The starting design was an 81-residue helical minibinder that lay with its second and third helices against a surface, made mostly of loops, on ubiquitin-related modifier 1 homolog from Anopheles gambiae.

Target sequence: MDDSIDEEVISGGSTITVEFSGGAETLFGGVKEHIVPLDGSKIVLLEEMLRWLRDHLLTGDAGLFLQENTVRPGILVMINDTDWDLMGETEYILQPGDHILFISTLHGG

Starting binder sequence: SNMTDEEMIAEIRKIILELIELYTKLIKKTKDEYKKAKYRSMIQQVKQAYNRLENMPTPALERLLEIARRRRKRYRKELAQ

In silico complex, binder last:
Amino acid sequence: MDDSIDEEVISGGSTITVEFSGGAETLFGGVKEHIVPLDGSKIVLLEEMLRWLRDHLLTGDAGLFLQENTVRPGILVMINDTDWDLMGETEYILQPGDHILFISTLHGG
Amino acid sequence: SNMTDEEMIAEIRKIILELIELYTKLIKKTKDEYKKAKYRSMIQQVKQAYNRLENMPTPALERLLEIARRRRKRYRKELAQ
Repeated sequence: MDDSIDEEVISGGSTITVEFSGGAETLFGGVKEHIVPLDGSKIVLLEEMLRWLRDHLLTGDAGLFLQENTVRPGILVMINDTDWDLMGETEYILQPGDHILFISTLHGG
Repeated sequence: SNMTDEEMIAEIRKIILELIELYTKLIKKTKDEYKKAKYRSMIQQVKQAYNRLENMPTPALERLLEIARRRRKRYRKELAQ
């Protein structure tokens, strides 16, 4: 009742939202939306966030999400509703409040 | 070890201004509209980073400095082609 709490304290810091769709969420425990904290971290580029997702949230085979330093072919990436290709792809500099959407286009996830 | 946050911020701001100049020249040089859009997006990204450097923790400043130096080297080469 009382004392559960202070998840809200993080919301005052720098965060980004990561969303998975099209079956990509199955690689992340079936959870579609995640909050990724930037405070106190070395995450500056989207590439570094991809490695963070691999290391902290990904379940199962990493090759189903990442190949080399980028997403596996067949995963679309939108940054704030814009195709990441126009934003610099893995070299995009993350901004607080960003919404990054990963869409698997391979059926079955 | 050798740079304070203030020194890193100053250096990053310097490099960001150089990057904006490089991207602007690349926009004028290229005829590829898709590449122009990418360079314009890159300009906006570094402008946003420029404005928030004083709110970044030390590890992020260190990474951004490394990234900024790498980008400057890359786009100087691209402009020279």

All structures were computed models of the complex, and all binding outcomes were predictions drawn from them, not measurements.

Binder helix 2, from Y34 to R52, followed the target segment from D85 to P96. The next binder loop and helix 3 lay against target G40, K42, V44, L45 and E48, with the far end of that helix reaching target E91 and I93. Each trial applied one or two swaps to the baseline, meaning the best-ranked binder at that point.

Trial 1 combined P59V and R63V in helix 3. Binder P59 had rested on target K42, while R63 had touched target V44 and formed a salt bridge with target E48. If both swaps were made, binding would probably be compromised, according to the prediction, and the starting design remained the baseline. The variant could not be placed reliably on the target, and the two effects could not be separated.

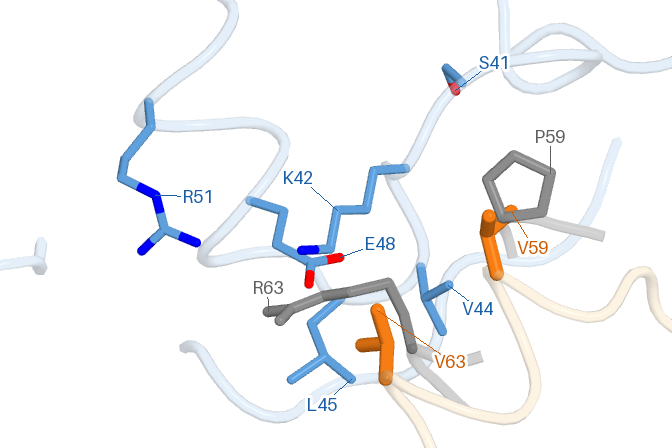
P59V and R63V near target K42, V44, E48 and R51, with old side chains in gray, new ones in orange and target residues in blue. The close-ups each come from a single predicted structure, whose polar contacts are dashed; the text follows the consensus of the predictions, so the two can differ.

Trial 2 made Y34H in helix 2, where the tyrosine had hydrogen-bonded to target D85 and lain against D85 and L86. The predicted effect on binding was a large improvement, and this variant became the baseline. The histidine touched only target L86, and binder S41 lost its hydrogen bond to the backbone of that residue. A smaller ring may have fitted this edge more easily, but the contacts did not explain the gain.

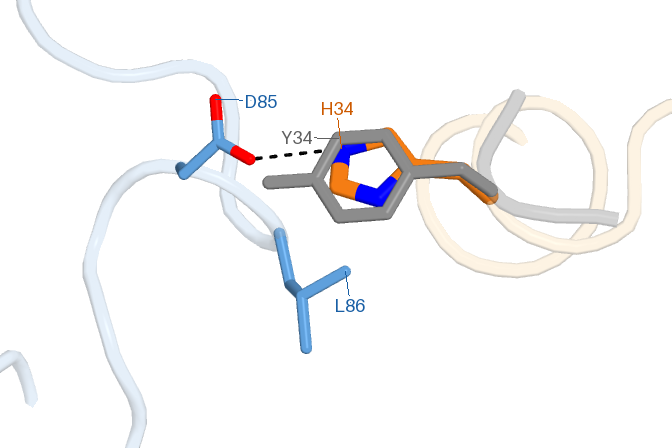
Y34H beside target D85 and L86.

Trial 3 paired K38I with R52M in helix 2. Binder K38 had only grazed target L86 and G88, whereas R52 had hydrogen-bonded to the target's L94 backbone and Q95 and leaned on its P96. When the pair was introduced, modelled binding was greatly weakened, and neither swap was kept. No dependable pose emerged. Methionine cannot donate arginine's hydrogen bonds, a plausible cause, although K38I may have contributed.

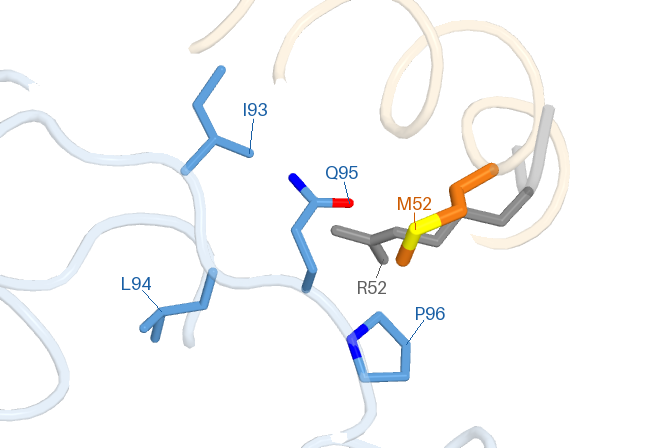
R52M beside target L94, Q95 and P96.

Trial 4 tested Q45L in helix 2. The glutamine had hydrogen-bonded to the backbone of target M87 and I93, contacted target Y92 and I93, and bonded through its own backbone to target Q95. Predicted affinity worsened sharply, and the baseline stood. The model found no convincing arrangement. Leucine is similar in size but has no amide, so it probably left target backbone groups without a polar partner.

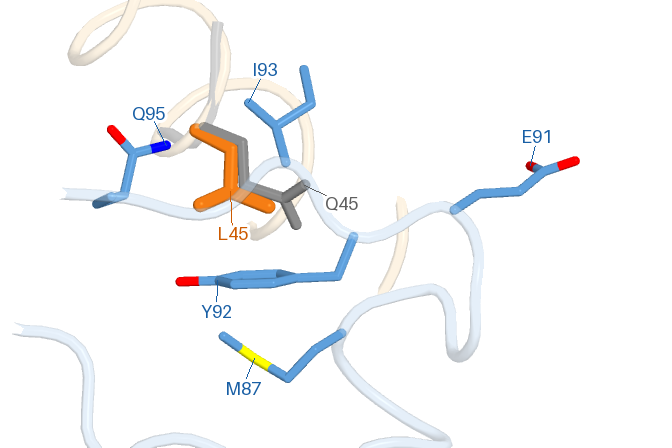
Q45L among target M87, Y92, I93 and Q95.

Trial 5 made R71K in helix 3, where the arginine had hydrogen-bonded to the backbone of target E91 and lain against target I93. Once the swap was made, the computed interaction was undermined, so the baseline was unchanged. Lysine formed a salt bridge with target E91, and binder K38 settled against target L86, but the arginine's contacts were gone. Charge pairing apparently did not repay that loss.

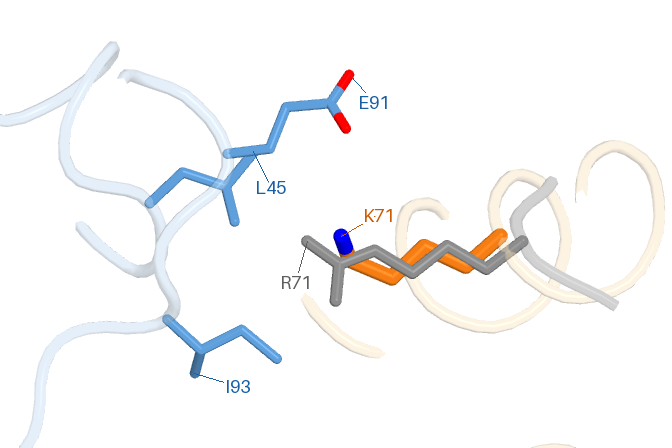
R71K near target L45, E91 and I93.

Trial 6 made R71W, replacing the same arginine and its contacts with target E91 and I93. With this swap, binding was expected to improve, and it joined Y34H in the baseline. Tryptophan spread across target L45, E91 and I93. Binder K38 and R52 gained packing against target G88 and Q95, respectively, while the backbone of binder Q45 lost its bond to target Q95. Taken with the lysine result, this suggested that covering the nonpolar patch mattered more than carrying a charge.

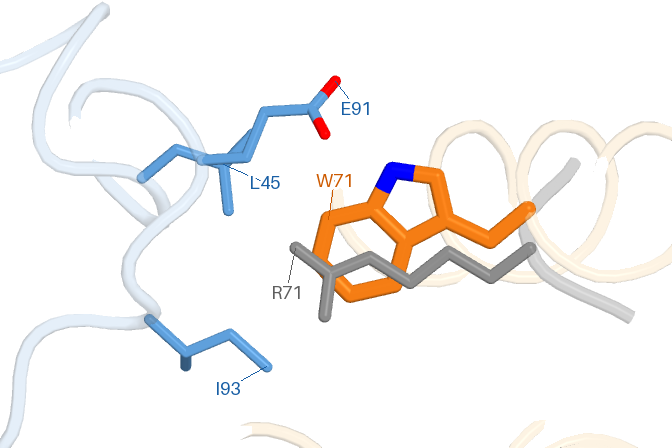
R71W near target L45, E91 and I93.

Trial 7 introduced Q48D in helix 2, where the glutamine had rested against target Q95. Judged against the baseline, the predicted effect was about neutral, and the swap was not adopted. Aspartate kept the same contact, which suggested that the position could tolerate a shorter, negatively charged side chain.

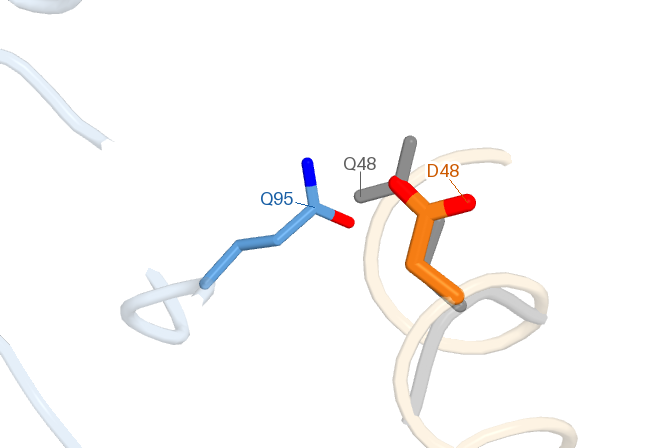
Q48D beside target Q95.

Trial 8 combined R63Y and W71N in helix 3. Binder R63 had contacted target V44 and paired with target E48, and W71 had covered target L45, E91 and I93. When both swaps were introduced, predicted binding was much weaker, and they were dropped. The binder's placement was uncertain. Asparagine was probably too small and polar to replace the tryptophan, and tyrosine could not form the salt bridge, but neither cost was isolated.

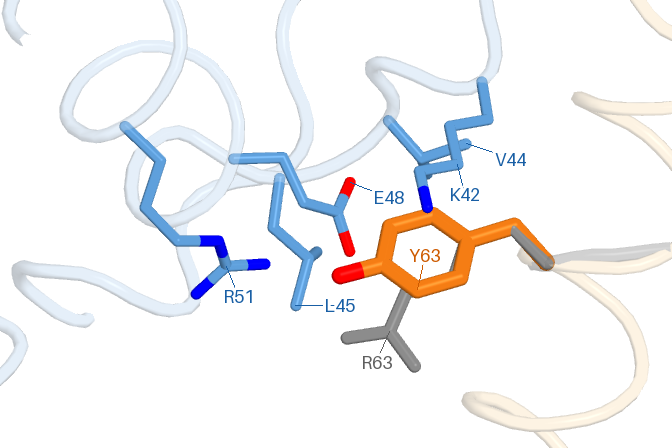
R63Y near target V44, E48 and R51.

Trial 9 made R63K alone. The arginine had touched target V44 and formed a salt bridge with target E48, while lying close to the like charge of target R51. Computed affinity worsened, and arginine stayed. Lysine reproduced all these relationships, so the contacts gave no explanation, but a positive charge alone evidently did not substitute for arginine.

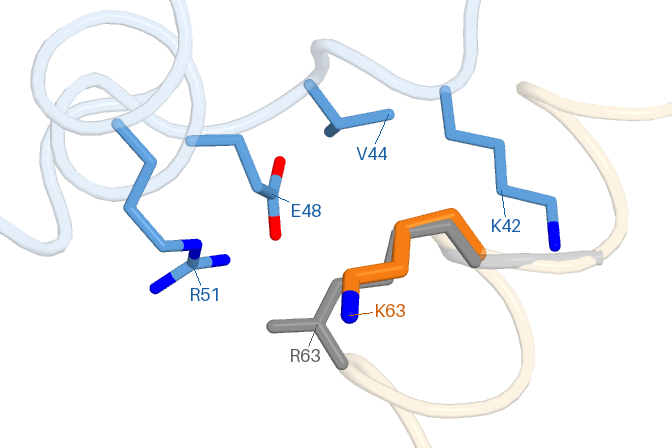
R63K near target K42, V44, E48 and R51.

Trial 10 paired A49H in helix 2 with I67F in helix 3. The alanine had brushed target I93 and Q95, and the isoleucine had sat against target V44 and L45. Once these swaps were made, the modelled interaction was severely undermined, and the baseline held. No trustworthy complex was obtained. Both swaps put rings where the chains already met, so crowding at either site was possible.

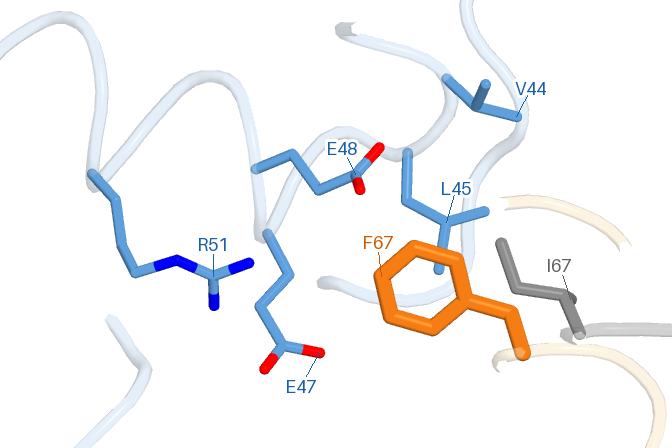
I67F near target V44, L45 and E48.

Trial 11 placed P59Y at the start of helix 3, where the proline had contacted target K42. With tyrosine there, binding was predicted to be badly compromised, and proline was retained. Tyrosine hydrogen-bonded to the backbone of target L38 and touched target K42 and V44. Elsewhere, packing was gained on target L86 and between binder L64 and target I93, but binder K38, Q45 and P57 lost packing on target G88, I93 and G40, respectively. The large ring may have won its local contacts by shifting the whole binder.

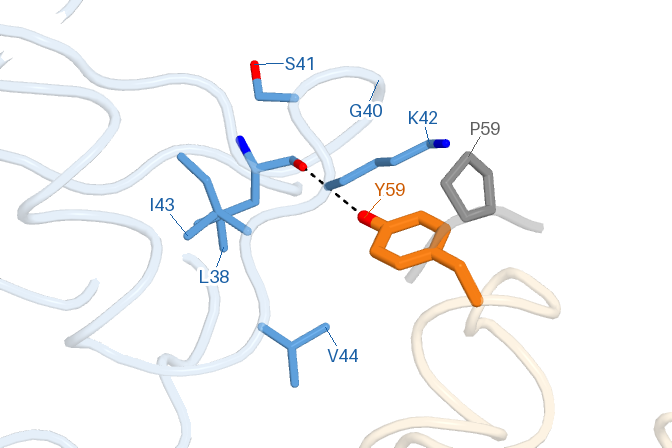
P59Y beside target L38, G40, K42 and V44.

Trial 12 combined Q48T and R52S in helix 2. Both original residues had touched target Q95, and the arginine had also hydrogen-bonded to it and to the target L94 backbone while resting on target P96. The predicted effect was a large reduction in binding, and the pair was discarded. The pose was unresolved. Serine was probably too short to reach the target loop, though a cost from threonine, which suits helices poorly, could not be excluded.

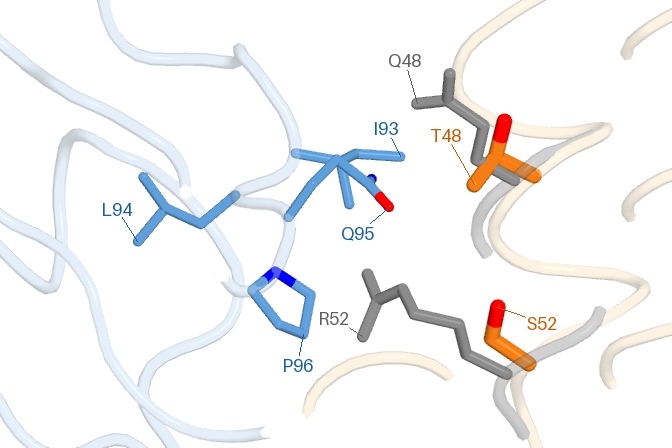
Q48T and R52S near target L94, Q95 and P96.

Trial 13 made L64I in helix 3, where the leucine had pressed against target V44. When the swap was introduced, computed binding was greatly weakened, so leucine stayed. Isoleucine scarcely reached target V44, and binder R63 lost both its packing on target E48 and its proximity to target R51. Isoleucine branches closer to the backbone than its isomer leucine, so this contact seemed to depend on shape as well as hydrophobicity.

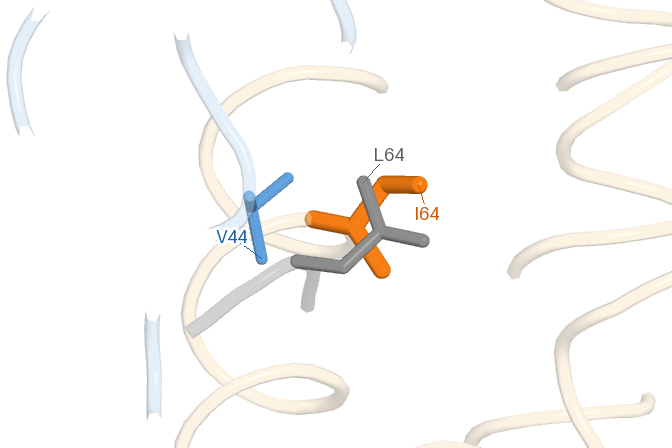
L64I beside target V44.

Trial 14 repeated Q45L, now on the baseline containing W71. The glutamine had still bonded to the backbone of target M87 and I93 and touched target Y92 and I93. Predicted affinity again worsened sharply, and the swap was rejected. As before, the binder had no reliable placement, suggesting that the added packing on helix 3 could not make up for the amide.

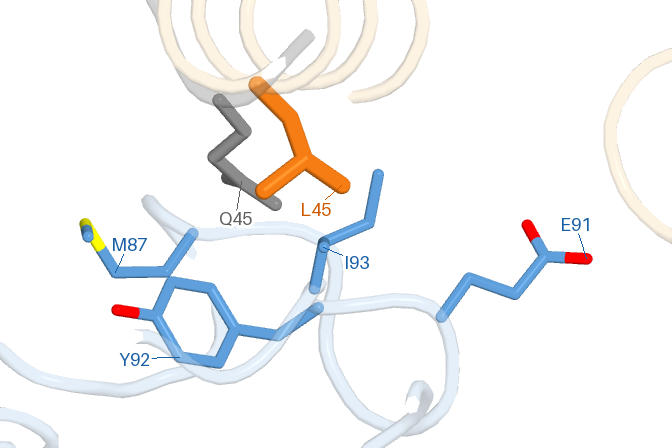
Q45L among target M87, E91, Y92 and I93.

Trial 15 introduced R74Y late in helix 3, where the arginine had formed a salt bridge with target E91. Once the swap was made, the predicted interaction was heavily undermined, and the baseline was kept. The model did not settle on a credible complex. Neutral tyrosine cannot balance the glutamate's charge, so loss of the ion pair was the likely cause.

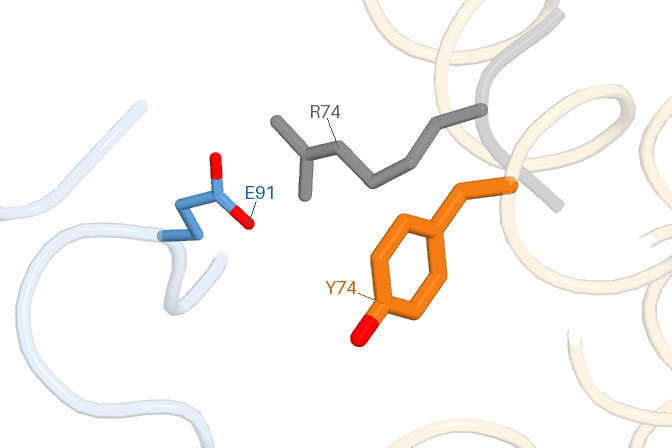
R74Y beside target E91.

Trial 16 made Y23W in helix 1, where the tyrosine had made no consistent contact with the target. If this swap were made, binding would be essentially untouched, by the model's estimate, and it was not carried forward. Tryptophan likewise found no lasting target partner, as expected for a position away from the interface.

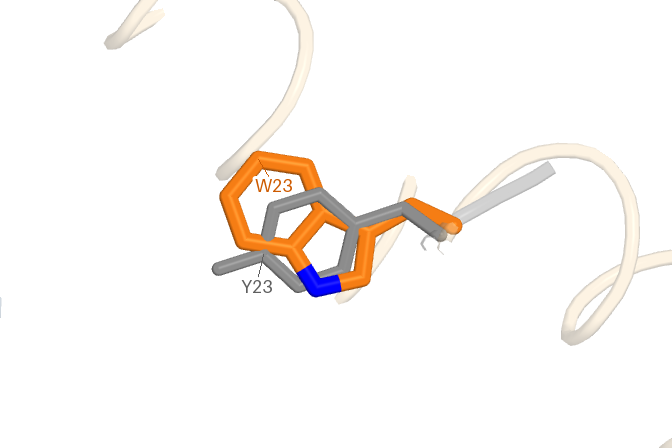
Y23W, with no target residue near enough to be drawn.

Trial 17 paired A37K in helix 2 with R63N in helix 3. The alanine had only skimmed target L86, while the arginine had contacted target V44 and paired with target E48, close to target R51. The predicted effect on binding was an improvement, and both swaps entered the baseline. Binder K37 lay against target L86. Binder N63 kept the contact with target V44 and hydrogen-bonded to the target's E48 and K42 backbone, and binder A60 gained contact with that K42. A neutral amide may have engaged the glutamate without repulsion from target R51, but neither swap was tested alone, so the gain belonged to the pair.

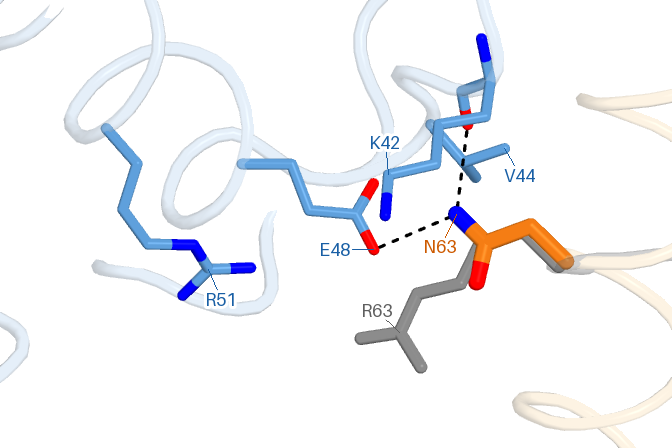
R63N near target K42, V44, E48 and R51.

Trial 18 combined S41E and Q45K in helix 2. Binder S41 had lightly touched target L86 and M87, and Q45 had bonded to the backbone of target M87 and I93 while contacting target Y92 and I93. When the pair was introduced, modelled binding was far weaker, and the baseline stood. No pose could be trusted. Lysine cannot both donate and accept hydrogen bonds as an amide does, and glutamate added bulk and charge, so either could have been responsible.

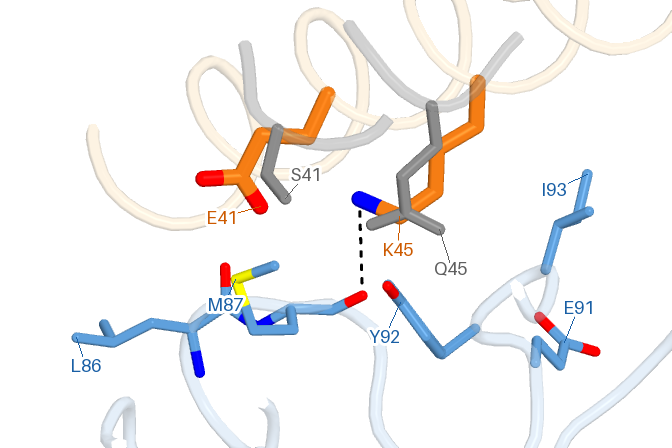
S41E and Q45K near target L86, M87, Y92 and I93.

Trial 19 made R52L in helix 2, where the arginine had hydrogen-bonded to the backbone of target L94 and lain across target Q95 and P96. Predicted affinity worsened, and arginine was retained. Leucine reached only target Q95. Binder A49 gained packing on target I93 as binder Q45 lost it, and binder K38 drew away from target G88. Loss of arginine's reach and backbone bond was the likely reason, consistent with the paired methionine and serine variants.

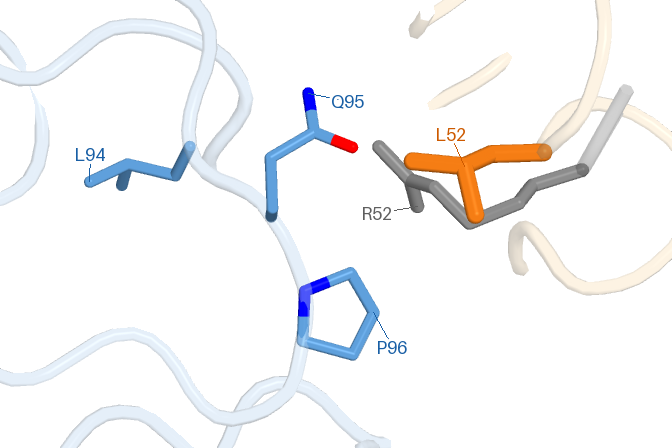
R52L beside target L94, Q95 and P96.

The best design in the series was the trial 17 variant, carrying Y34H, A37K, R63N and R71W. Its predicted binding was far better than that of the starting design, and its interface was modelled with confidence.

Final binder sequence: SNMTDEEMIAEIRKIILELIELYTKLIKKTKDEHKKKKYRSMIQQVKQAYNRLENMPTPALENLLEIARRWRKRYRKELAQ

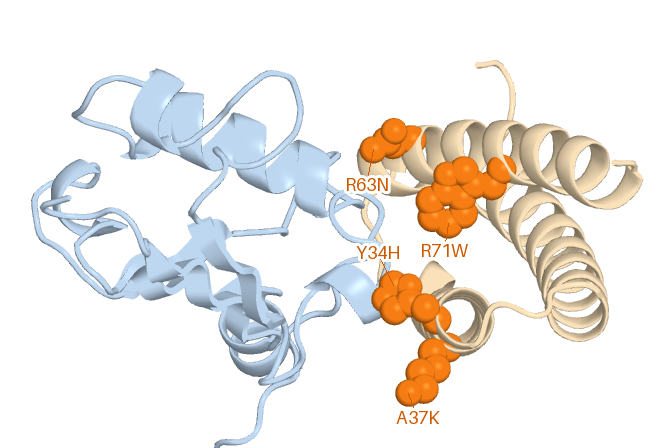
The whole final complex, with the target in pale blue, the binder in pale orange and the side chains that differ from the start as orange spheres.

Overall, the predictions favored a binder that offered hydrogen bonds to the target's exposed backbone and covered its nonpolar V44, L45 and I93. On helix 2, this meant glutamine at position 45 for the backbone of target M87 and I93, and arginine at 52 for the backbone of target L94. Histidine was strongly preferred to tyrosine at binder position 34, although it kept no steady contact in the final model. On helix 3, the predictions favored proline at 59, leucine at 64 against target V44, a broad aromatic ring at 71 over target L45 and I93, and arginine at 74 opposite target E91. Asparagine at binder position 63 and lysine at 37 were favored together, while support for isoleucine at 67 came only from its packing and a paired swap.

Binder positions 23 and 48 each tolerated the one swap tested there alone. The changes to avoid, on these predictions, were leucine in place of the hydrogen-bonding side chains at binder positions 45 and 52, lysine for arginine at 63 or 71, tyrosine at 59 or 74, and altered branching at 64.